# Around a target tyrosine: a helical minibinder on a response regulator

The most distinctive feature of this site is a tyrosine on a target helix, with greasy neighbors on one side and basic residues on the other. The target is a response regulator from the PVC group, one of the proteins bacteria use to relay signals. The binder is a 92-residue helical minibinder. Every structure and every binding effect described here was calculated; none was measured in the lab.

Target sequence: MGKVLIVDDERTIGDYLANLITRLGHQVEVTLNASDTLAKLDEGGFQLVIADIRLPDAPDAQAWVTRLCRKAKDIPVVLISGAPSAELDACAKANGALAFLSKPFELVFIKNILQNVFQNNPETVTCNVPEKETNHGHRQNQVRARVLR

Starting binder sequence: NNWSPEEKRERAKKILERVEAAAKEMVAELKRKHPGPEATEENVQEIWLEYADKLLPTVDDYDEQDVMFEALQKALEAMKKRVREVRAAAAQ

The predicted pose of the binder on its target:
Amino acid sequence: MGKVLIVDDERTIGDYLANLITRLGHQVEVTLNASDTLAKLDEGGFQLVIADIRLPDAPDAQAWVTRLCRKAKDIPVVLISGAPSAELDACAKANGALAFLSKPFELVFIKNILQNVFQNNPETVTCNVPEKETNHGHRQNQVRARVLR
Amino acid sequence: NNWSPEEKRERAKKILERVEAAAKEMVAELKRKHPGPEATEENVQEIWLEYADKLLPTVDDYDEQDVMFEALQKALEAMKKRVREVRAAAAQ
């Protein structure tokens, strides 16, 4: 179990991800803009950031990626873009982002990232029984995701 | 749930059909409320939220909600892309 910050100005997208992450046993907060995101990161306590690159108060996407990753420091950052480009991908890599996902994205990538980040730290894992008795991640169909190193 | 692989496929197909029908309704509503090059991605998002808020609660199974959400997400991005293309063409 851990704490995740979701940054996305599309409220239903961010709310759905928050709901998913909560039912997987993690704490989550959602911010809708760059300024609230930076303020929340100043408060601390997050182990993962999942952030949309395009936000209403951060029109320069590359500058935002740079600011976010510097603010997050050692916290893994997953970036999401509805308008991916080679320039944004290179910027994400240069700033050490964990992953860069294109919208629309498959939820299995989110589930896999959560498992990798939190299951490797047994002290933060709590026993969570899903409300439904089944469920693993589904197999990927046509996912356009890149893990950045 | 205990559905067979065939049952899961059929249920997913029906979910996708529901989202496809909703996507057509969303496009029609966008054209009616915001005709031509005036439409924005924010207009798309507002309409999409109305439909997603009505549709997602109708599915109780979490895996099926995920299927519906992924399909709704694809519809949202397609509508936003079309709006961007129309606005770009109008700016020429």
């Amino acid at each position: 179990m851990g704490k995740v910050l979701i940054v996305d100005d599309e409220r239903t997208i961010g709310d759905y991800l928050a709901n998913l992450i909560t039912r997987l046993g993690h704490q989550v907060e959602v911010t809708l803009n760059a300024s609230d995101t930076l303020a929340k990161l100043d408060e601390g306590g997050f182990q993962l950031v999942i952030a949309d690159i395009r936000l209403p108060d951060a029109p320069d996407a590359q500058a935002w990626v740079t600011r976010l990753c510097r603010k997050a420091k050692d916290i893994p950052v997953v970036l999401i873009s509805g308008a991916p480009s080679a320039e944004l991908d290179a910027c994400a890599k240069a700033n050490g982002a964990l992953a860069f996902l294109s919208k629309p994205f498959e939820l299995v990538f989110i589930k896999n990232i959560l498992q990798n980040v939190f299951q490797n730290n047994p002290e933060t894992v709590t026993c969570n029984v899903p409300e439904k008795e089944t469920n693993h991640g589904h197999r990927q169909n046509q996912v356009r995701a890149r893990v950045l190193r | 749930n205990n559905w067979s692989p065939e049952e899961k496929r059929e249920r997913a197909k029906k979910i996708l059909e529901r989202v496809e029908a909703a996507a057509k309704e969303m496009v029609a509503e966008l054209k009616r409320k915001h005709p031509g090059p005036e439409a924005t991605e924010e207009n798309v998002q507002e309409i999409w939220l109305e439909y997603a808020d009505k549709l997602l609660p109708t599915v109780d199974d979490y895996d099926e909600q995920d299927v519906m959400f992924e399909a709704l997400q694809k519809a949202l991005e397609a509508m936003k892309k079309r709006v961007r293309e129309v606005r770009a063409a109008a700016a020429q």

The tyrosine is Tyr16 of the target. In the starting model, binder helices 2 and 3 lay across it. Helix 3 also followed the target's Pro104–Leu107 loop, while helix 2 reached toward target residues Asp9, Glu10 and Thr12. This was the first working design, and each variant below was compared with the working design of its moment.

## The Arg23 edge and the Ile13 patch

The first variant, D61E/Y62F/L76D, altered three binder positions. Asp61, in a loop, had no steady target contact. Tyr62, on helix 3, packed against target Arg23, and Leu76, further along that helix, packed against target Ile13. Introducing the three changes was predicted to give much looser binding, so the working design stood. The model no longer placed the complex reliably, leaving no new contacts to read. A charged Asp76 facing greasy Ile13 is a plausible cause, but the three changes were not separated.

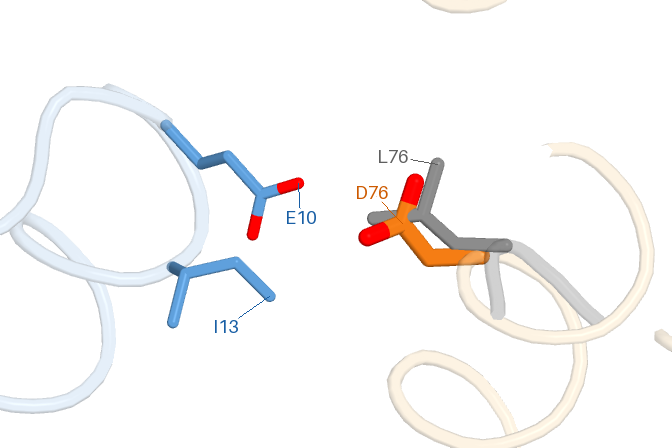
L76D, with the variant laid onto the earlier design's pose: old side chain gray, new one orange, and target residues Glu10 and Ile13 blue. Each close-up shows one of several predicted models, with close polar atoms joined by dashes; some don't hold up in repeat predictions, and the text doesn't count them.

Y62F was then made alone, removing only the hydroxyl of the tyrosine that packed on target Arg23. All told, this variant was predicted to bind about as well as the working design, which was kept. Phe62 still packed on Arg23, so the aromatic ring probably supplies most of what this position offers.

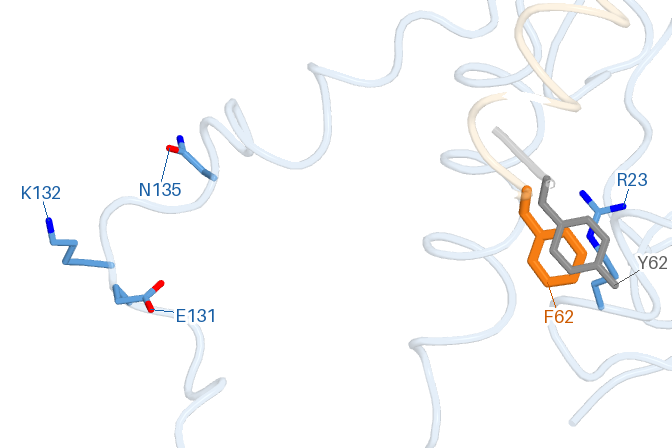
Y62F beside target residues Arg23, Glu131, Lys132 and Asn135.

## The acidic edge and the basic side of Tyr16

The next variant combined N1S, Q45K and P57A. Binder residues Asn1 and Pro57 had no steady target contact, while Gln45, on helix 2, packed on target Glu10. Against the target, the variant was predicted to perform better than the working design and replaced it, with all three changes carried forward. Lys45 now formed a salt bridge with target Asp9 and a side-chain hydrogen bond to that residue's backbone, still packing on Glu10. A positive charge beside two acidic residues probably helped, though the three changes arrived together.

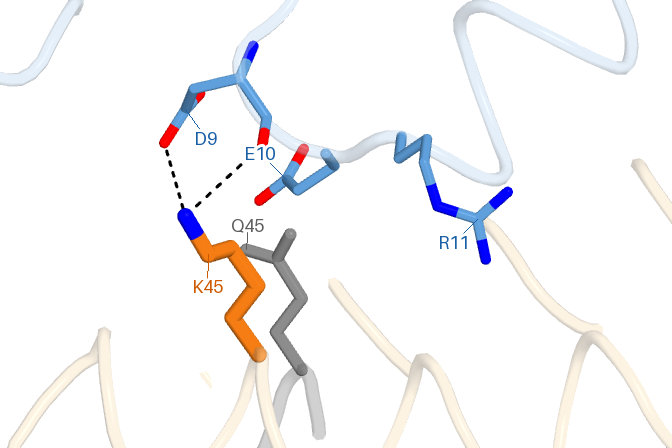
Q45K beside target residues Asp9, Glu10 and Arg11.

D66Y changed a central residue of helix 3. Asp66 hydrogen-bonded to target Tyr16 through both its backbone and its side chain, formed salt bridges with target Arg23 and Lys111, and packed on Leu107. With D66Y, the complex was predicted to weaken greatly, and the working design was retained. Tyr66 packed on Leu107 and Lys111 and gained a hydrogen bond to the backbone of Val108, but the links to Tyr16 and both salt bridges were gone. The likely reason is the loss of a negative charge between two basic residues.

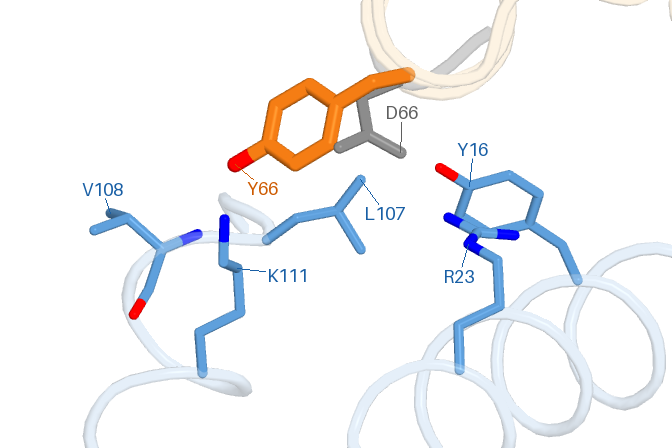
D66Y beside target residues Tyr16, Arg23, Leu107, Val108 and Lys111.

## The Pro104–Leu107 loop and its surroundings

F69Y/Q73L/K80L altered three helix 3 positions. Phe69 packed on target Ile13, Tyr16 and Leu107. Gln73 packed on Pro104 and Phe105 and hydrogen-bonded to the backbone of Phe105, while Lys80 formed a salt bridge with Glu10. Here is what the trio was predicted to do to this binder: lower its affinity sharply. It was not adopted. The pose shifted, and although Tyr69 gained a hydrogen bond to the Phe105 backbone, Leu73 lost the one Gln73 had made and Leu80 held no steady contact. Replacing polar and charged side chains with leucines may have cost these links, but the shares of the three changes remain unknown.

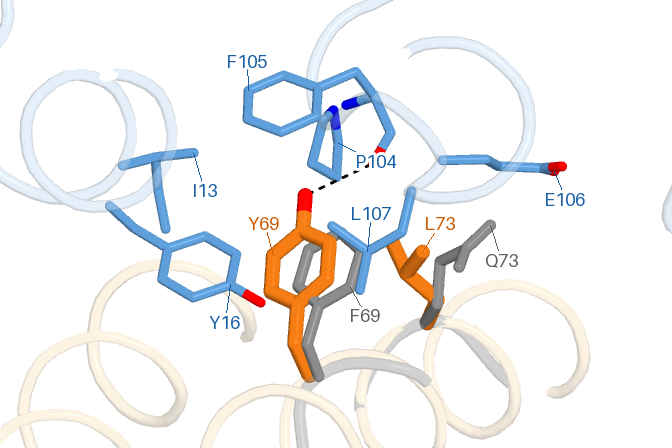
F69Y and Q73L, with the old binder laid onto the new pose, beside target residues Ile13, Tyr16, Pro104, Phe105, Glu106 and Leu107.

Y62F came up again, now in the working design that carried Lys45. Tyr62 still packed on target Arg23. Introducing the change was predicted to leave binding steady, and the working design was unchanged. Phe62 kept the same packing, again suggesting that the hydroxyl adds little.

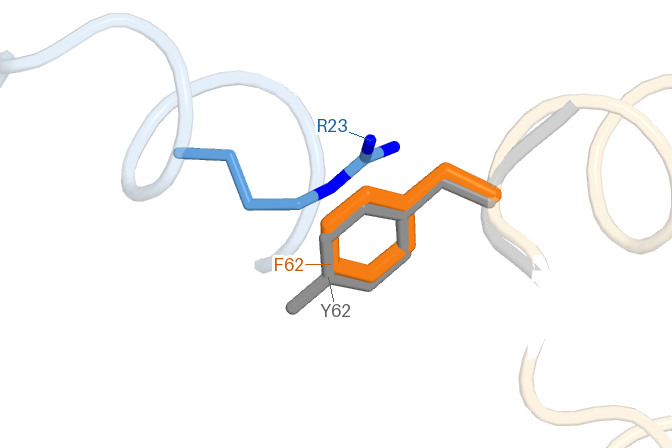
Y62F beside target Arg23.

Q65M/D66E/E77I also fell on helix 3. Gln65 packed on target Tyr16 and hydrogen-bonded to it through its backbone. Asp66 held its links to Tyr16, Arg23 and Lys111, while Glu77 packed on Lys103 and Pro104 with its like charge close to Glu10. All told, the variant was predicted to bind much more weakly and was set aside. With no dependable pose, the contacts cannot say which change mattered. Asp66 and Glu66 share a charge, so charge alone does not explain the result.

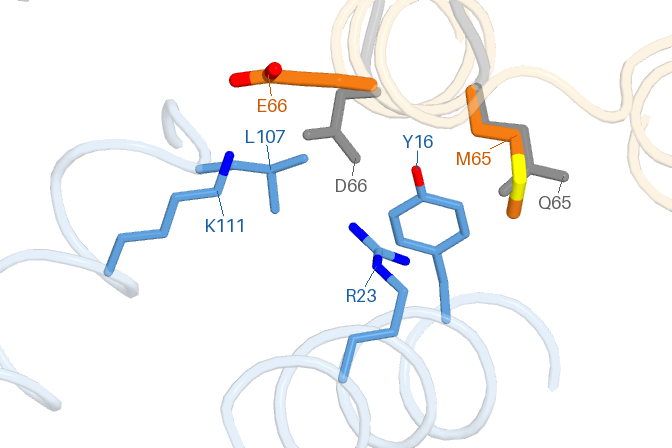
Q65M and D66E, with the variant laid onto the earlier design's pose, beside target residues Tyr16, Arg23, Leu107 and Lys111.

## Back to Asp9 and Glu10

K45R swapped one positive side chain for another at the position that bridged to target Asp9 and packed on Glu10. Against the target, this variant was predicted to perform far worse than the working design, which stayed in place. The model gave no trustworthy placement, so the contacts do not explain the drop. Since arginine keeps the charge, lysine's size or shape may matter here too.

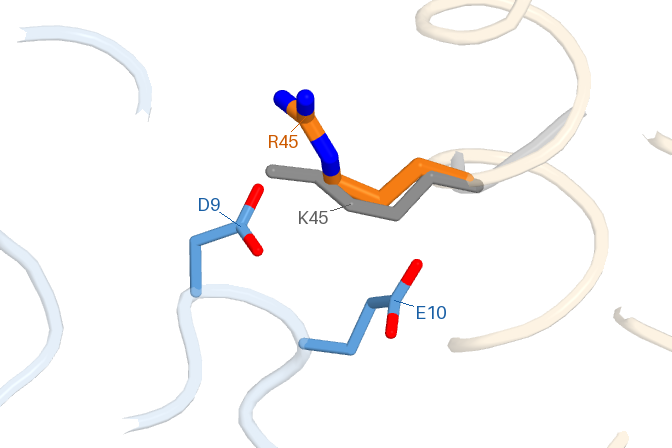
K45R, with the variant laid onto the earlier design's pose, beside target residues Asp9 and Glu10.

K45N/D66T/E77V removed three charges at once: Lys45 beside target Asp9, Asp66 between Arg23 and Lys111, and Glu77 near Glu10 and Lys103. Owing to these changes, the complex was predicted to weaken greatly, and the working design held. Again no reliable pose emerged. Losing the charges at 45 and 66 would remove salt bridges, a likely but unseparated cause.

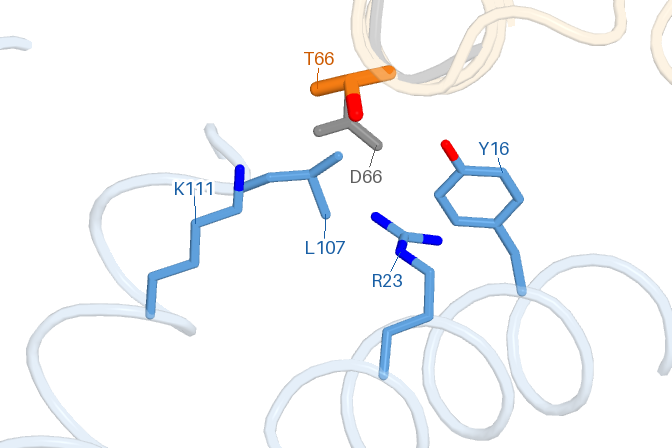
D66T, with the variant laid onto the earlier design's pose, beside target residues Tyr16, Arg23, Leu107 and Lys111.

## Helix 2 against Tyr16, helix 3 near Glu10

L56F changed a helix 2 leucine that packed on target Tyr16. Its predicted effect on this binder was to lower affinity, by a clear but not drastic margin, and Leu56 was kept. Phe56 still packed on Tyr16, so the contacts give no clear reason; the bulkier ring may simply fit less well.

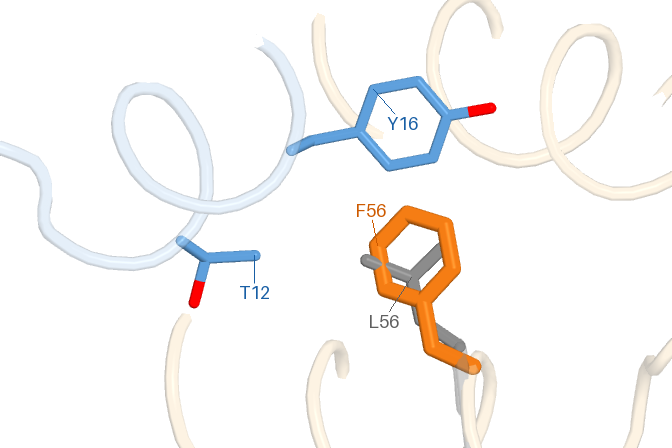
L56F beside target residues Thr12 and Tyr16.

L56M/Q65H/L76F touched both helices. Leu56 packed on target Tyr16, Gln65 packed on it and hydrogen-bonded to it through its backbone, and Leu76 now lay against Glu10. Introducing all three was predicted to give much looser binding, and none was carried forward. Met56 kept its packing and Phe76 reached both Glu10 and Ile13, but His65 made only slight contact with Tyr16, and the backbone hydrogen bonds from positions 65 and 66 disappeared. That loss is a likely contributor, whichever change caused it.

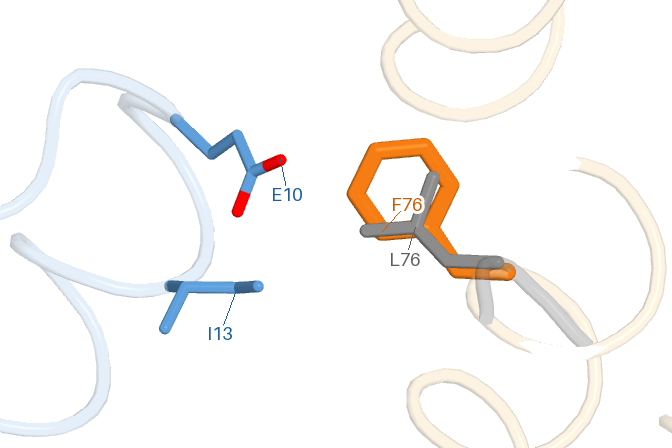
L76F beside target residues Glu10 and Ile13.

E77A was made alone. Glu77 packed on target Lys103 and Pro104 but held its negative charge close to that of Glu10. All told, the variant was predicted to bind the target more strongly, and it became the working design. Ala77 packed only on Pro104. Relief from the repulsion with Glu10 probably outweighed the lost contact with Lys103.

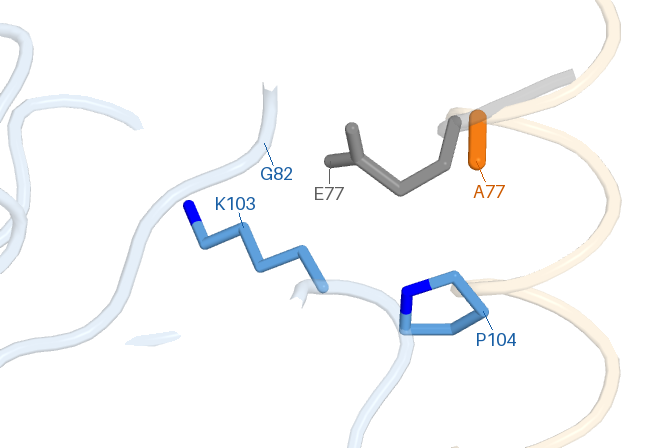
E77A beside target residues Gly82, Lys103 and Pro104.

L56E put a negative charge where Leu56 packed on target Tyr16. Against the target, the variant was predicted to perform far worse than the working design, which remained. Glu56 hydrogen-bonded to Tyr16 and still packed on it, but the pose shifted and Lys45 lost its salt bridge with Asp9. A charged side chain probably suits this greasy spot poorly.

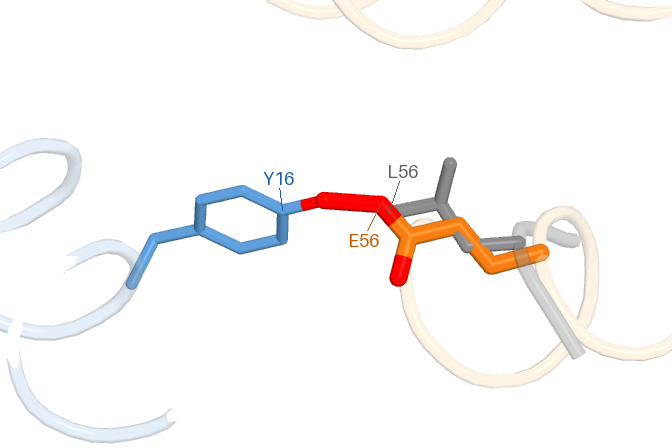
L56E, with the old binder laid onto the new pose, beside target Tyr16.

## Helix 1 and the Arg11 turn

K8R lay on helix 1, where Lys8 had no steady target contact. With the change, the complex was predicted to stay essentially as it was, and the working design was kept. Arg8 touched nothing on the target either, and it preserved the positive charge, so little difference would be expected.

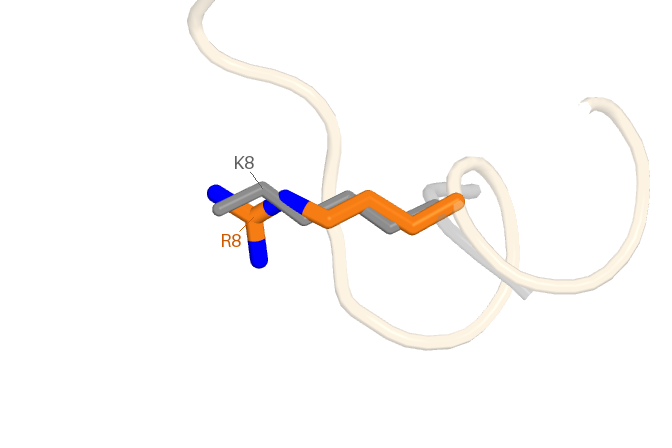
K8R on helix 1, with no target residue close enough to be drawn.

L49E replaced a helix 2 leucine that packed on target Glu10 and Thr12. Here is its predicted effect: it raised the binder's affinity clearly, and the change was carried forward. Glu49 formed a salt bridge with target Arg11 and side-chain hydrogen bonds to the backbone of Arg11 and Thr12, while still packing on Glu10. Its negative charge beside Arg11 is the likely reason.

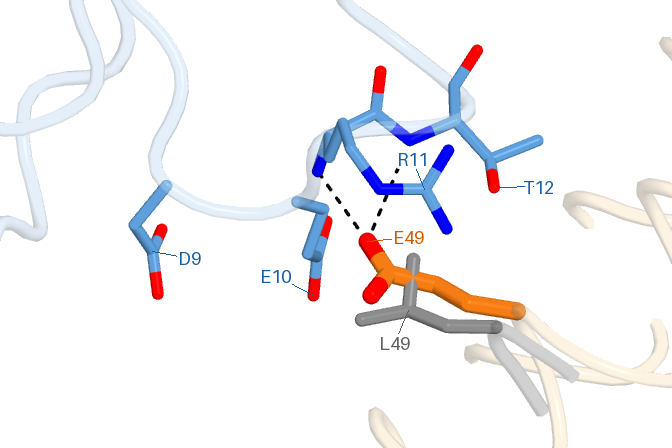
L49E beside target residues Asp9, Glu10, Arg11 and Thr12.

D53L/Y62F/Q73N spanned helices 2 and 3. Asp53 formed a salt bridge with target Arg11 and a hydrogen bond to Thr12, Tyr62 packed on Arg23, and Gln73 held the Phe105 backbone. Introducing the trio was predicted to loosen binding greatly, and the working design stood. Leu53 lost the salt bridge, and Asn73 lost the hydrogen bond to Phe105, while Phe62 packed as before. Because Y62F alone had been neutral, the other two changes are the likelier culprits, though they were not separated.

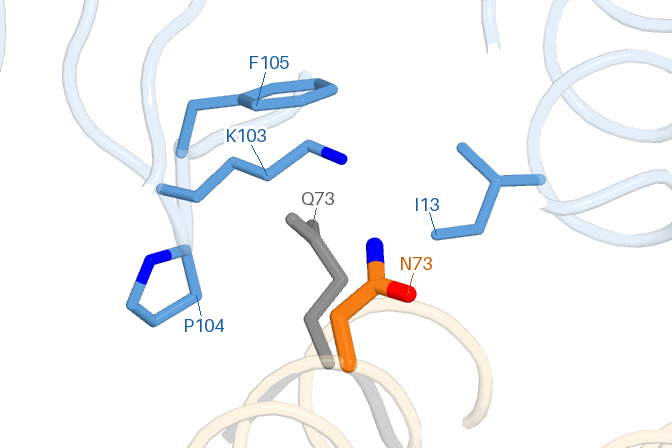
Q73N beside target residues Ile13, Lys103, Pro104 and Phe105.

## The design that emerged

The overall best was the working design carrying N1S, Q45K, P57A, E77A and L49E. It was predicted to bind far more strongly than the starting binder, with a confidently modelled interface.

Final binder sequence: SNWSPEEKRERAKKILERVEAAAKEMVAELKRKHPGPEATEENVKEIWEEYADKLLATVDDYDEQDVMFEALQKALAAMKKRVREVRAAAAQ

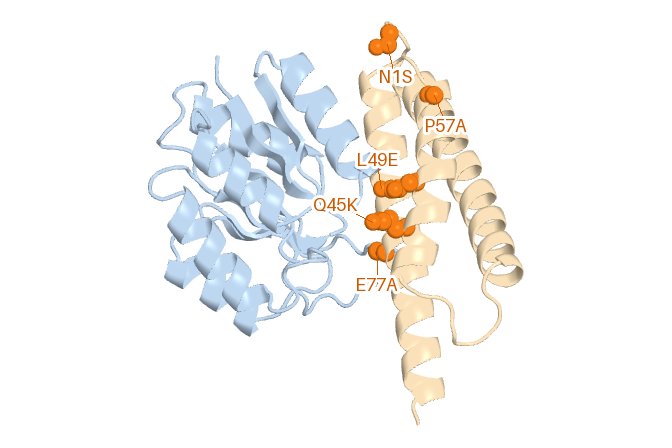
The whole final complex, target pale blue and binder pale orange, with the side chains that differ from the start shown as orange spheres.

## What this target wants from a binder

The predictions favor a helix 3 centered on Asp66, whose negative charge suits the basic surroundings of target Tyr16. Tyrosine there was costly by itself, and glutamate and threonine appeared only in losing combinations. Beside it, position 62 wants an aromatic ring, with or without the hydroxyl.

On helix 2, leucine at 56 was favored over phenylalanine and, more strongly, over glutamate. Lysine at 45 suits acidic Asp9 and Glu10, although its gain came with two other changes; arginine did not substitute for it. Glutamate at 49 answers Arg11, and Asp53 appears to do the same, though it was tested only in a group.

Along the target's Pro104–Leu107 loop, the safest course is to keep Phe69 for packing and Gln73 for its hydrogen bond, with Lys80 paired to Glu10; these too were tested only in groups. Position 77 favored a small, neutral alanine over glutamate. Above all, the predictions advise against placing negative charge near Glu10 without a basic partner such as Arg11, and against giving up the charged and polar links around Tyr16 for bulk or grease.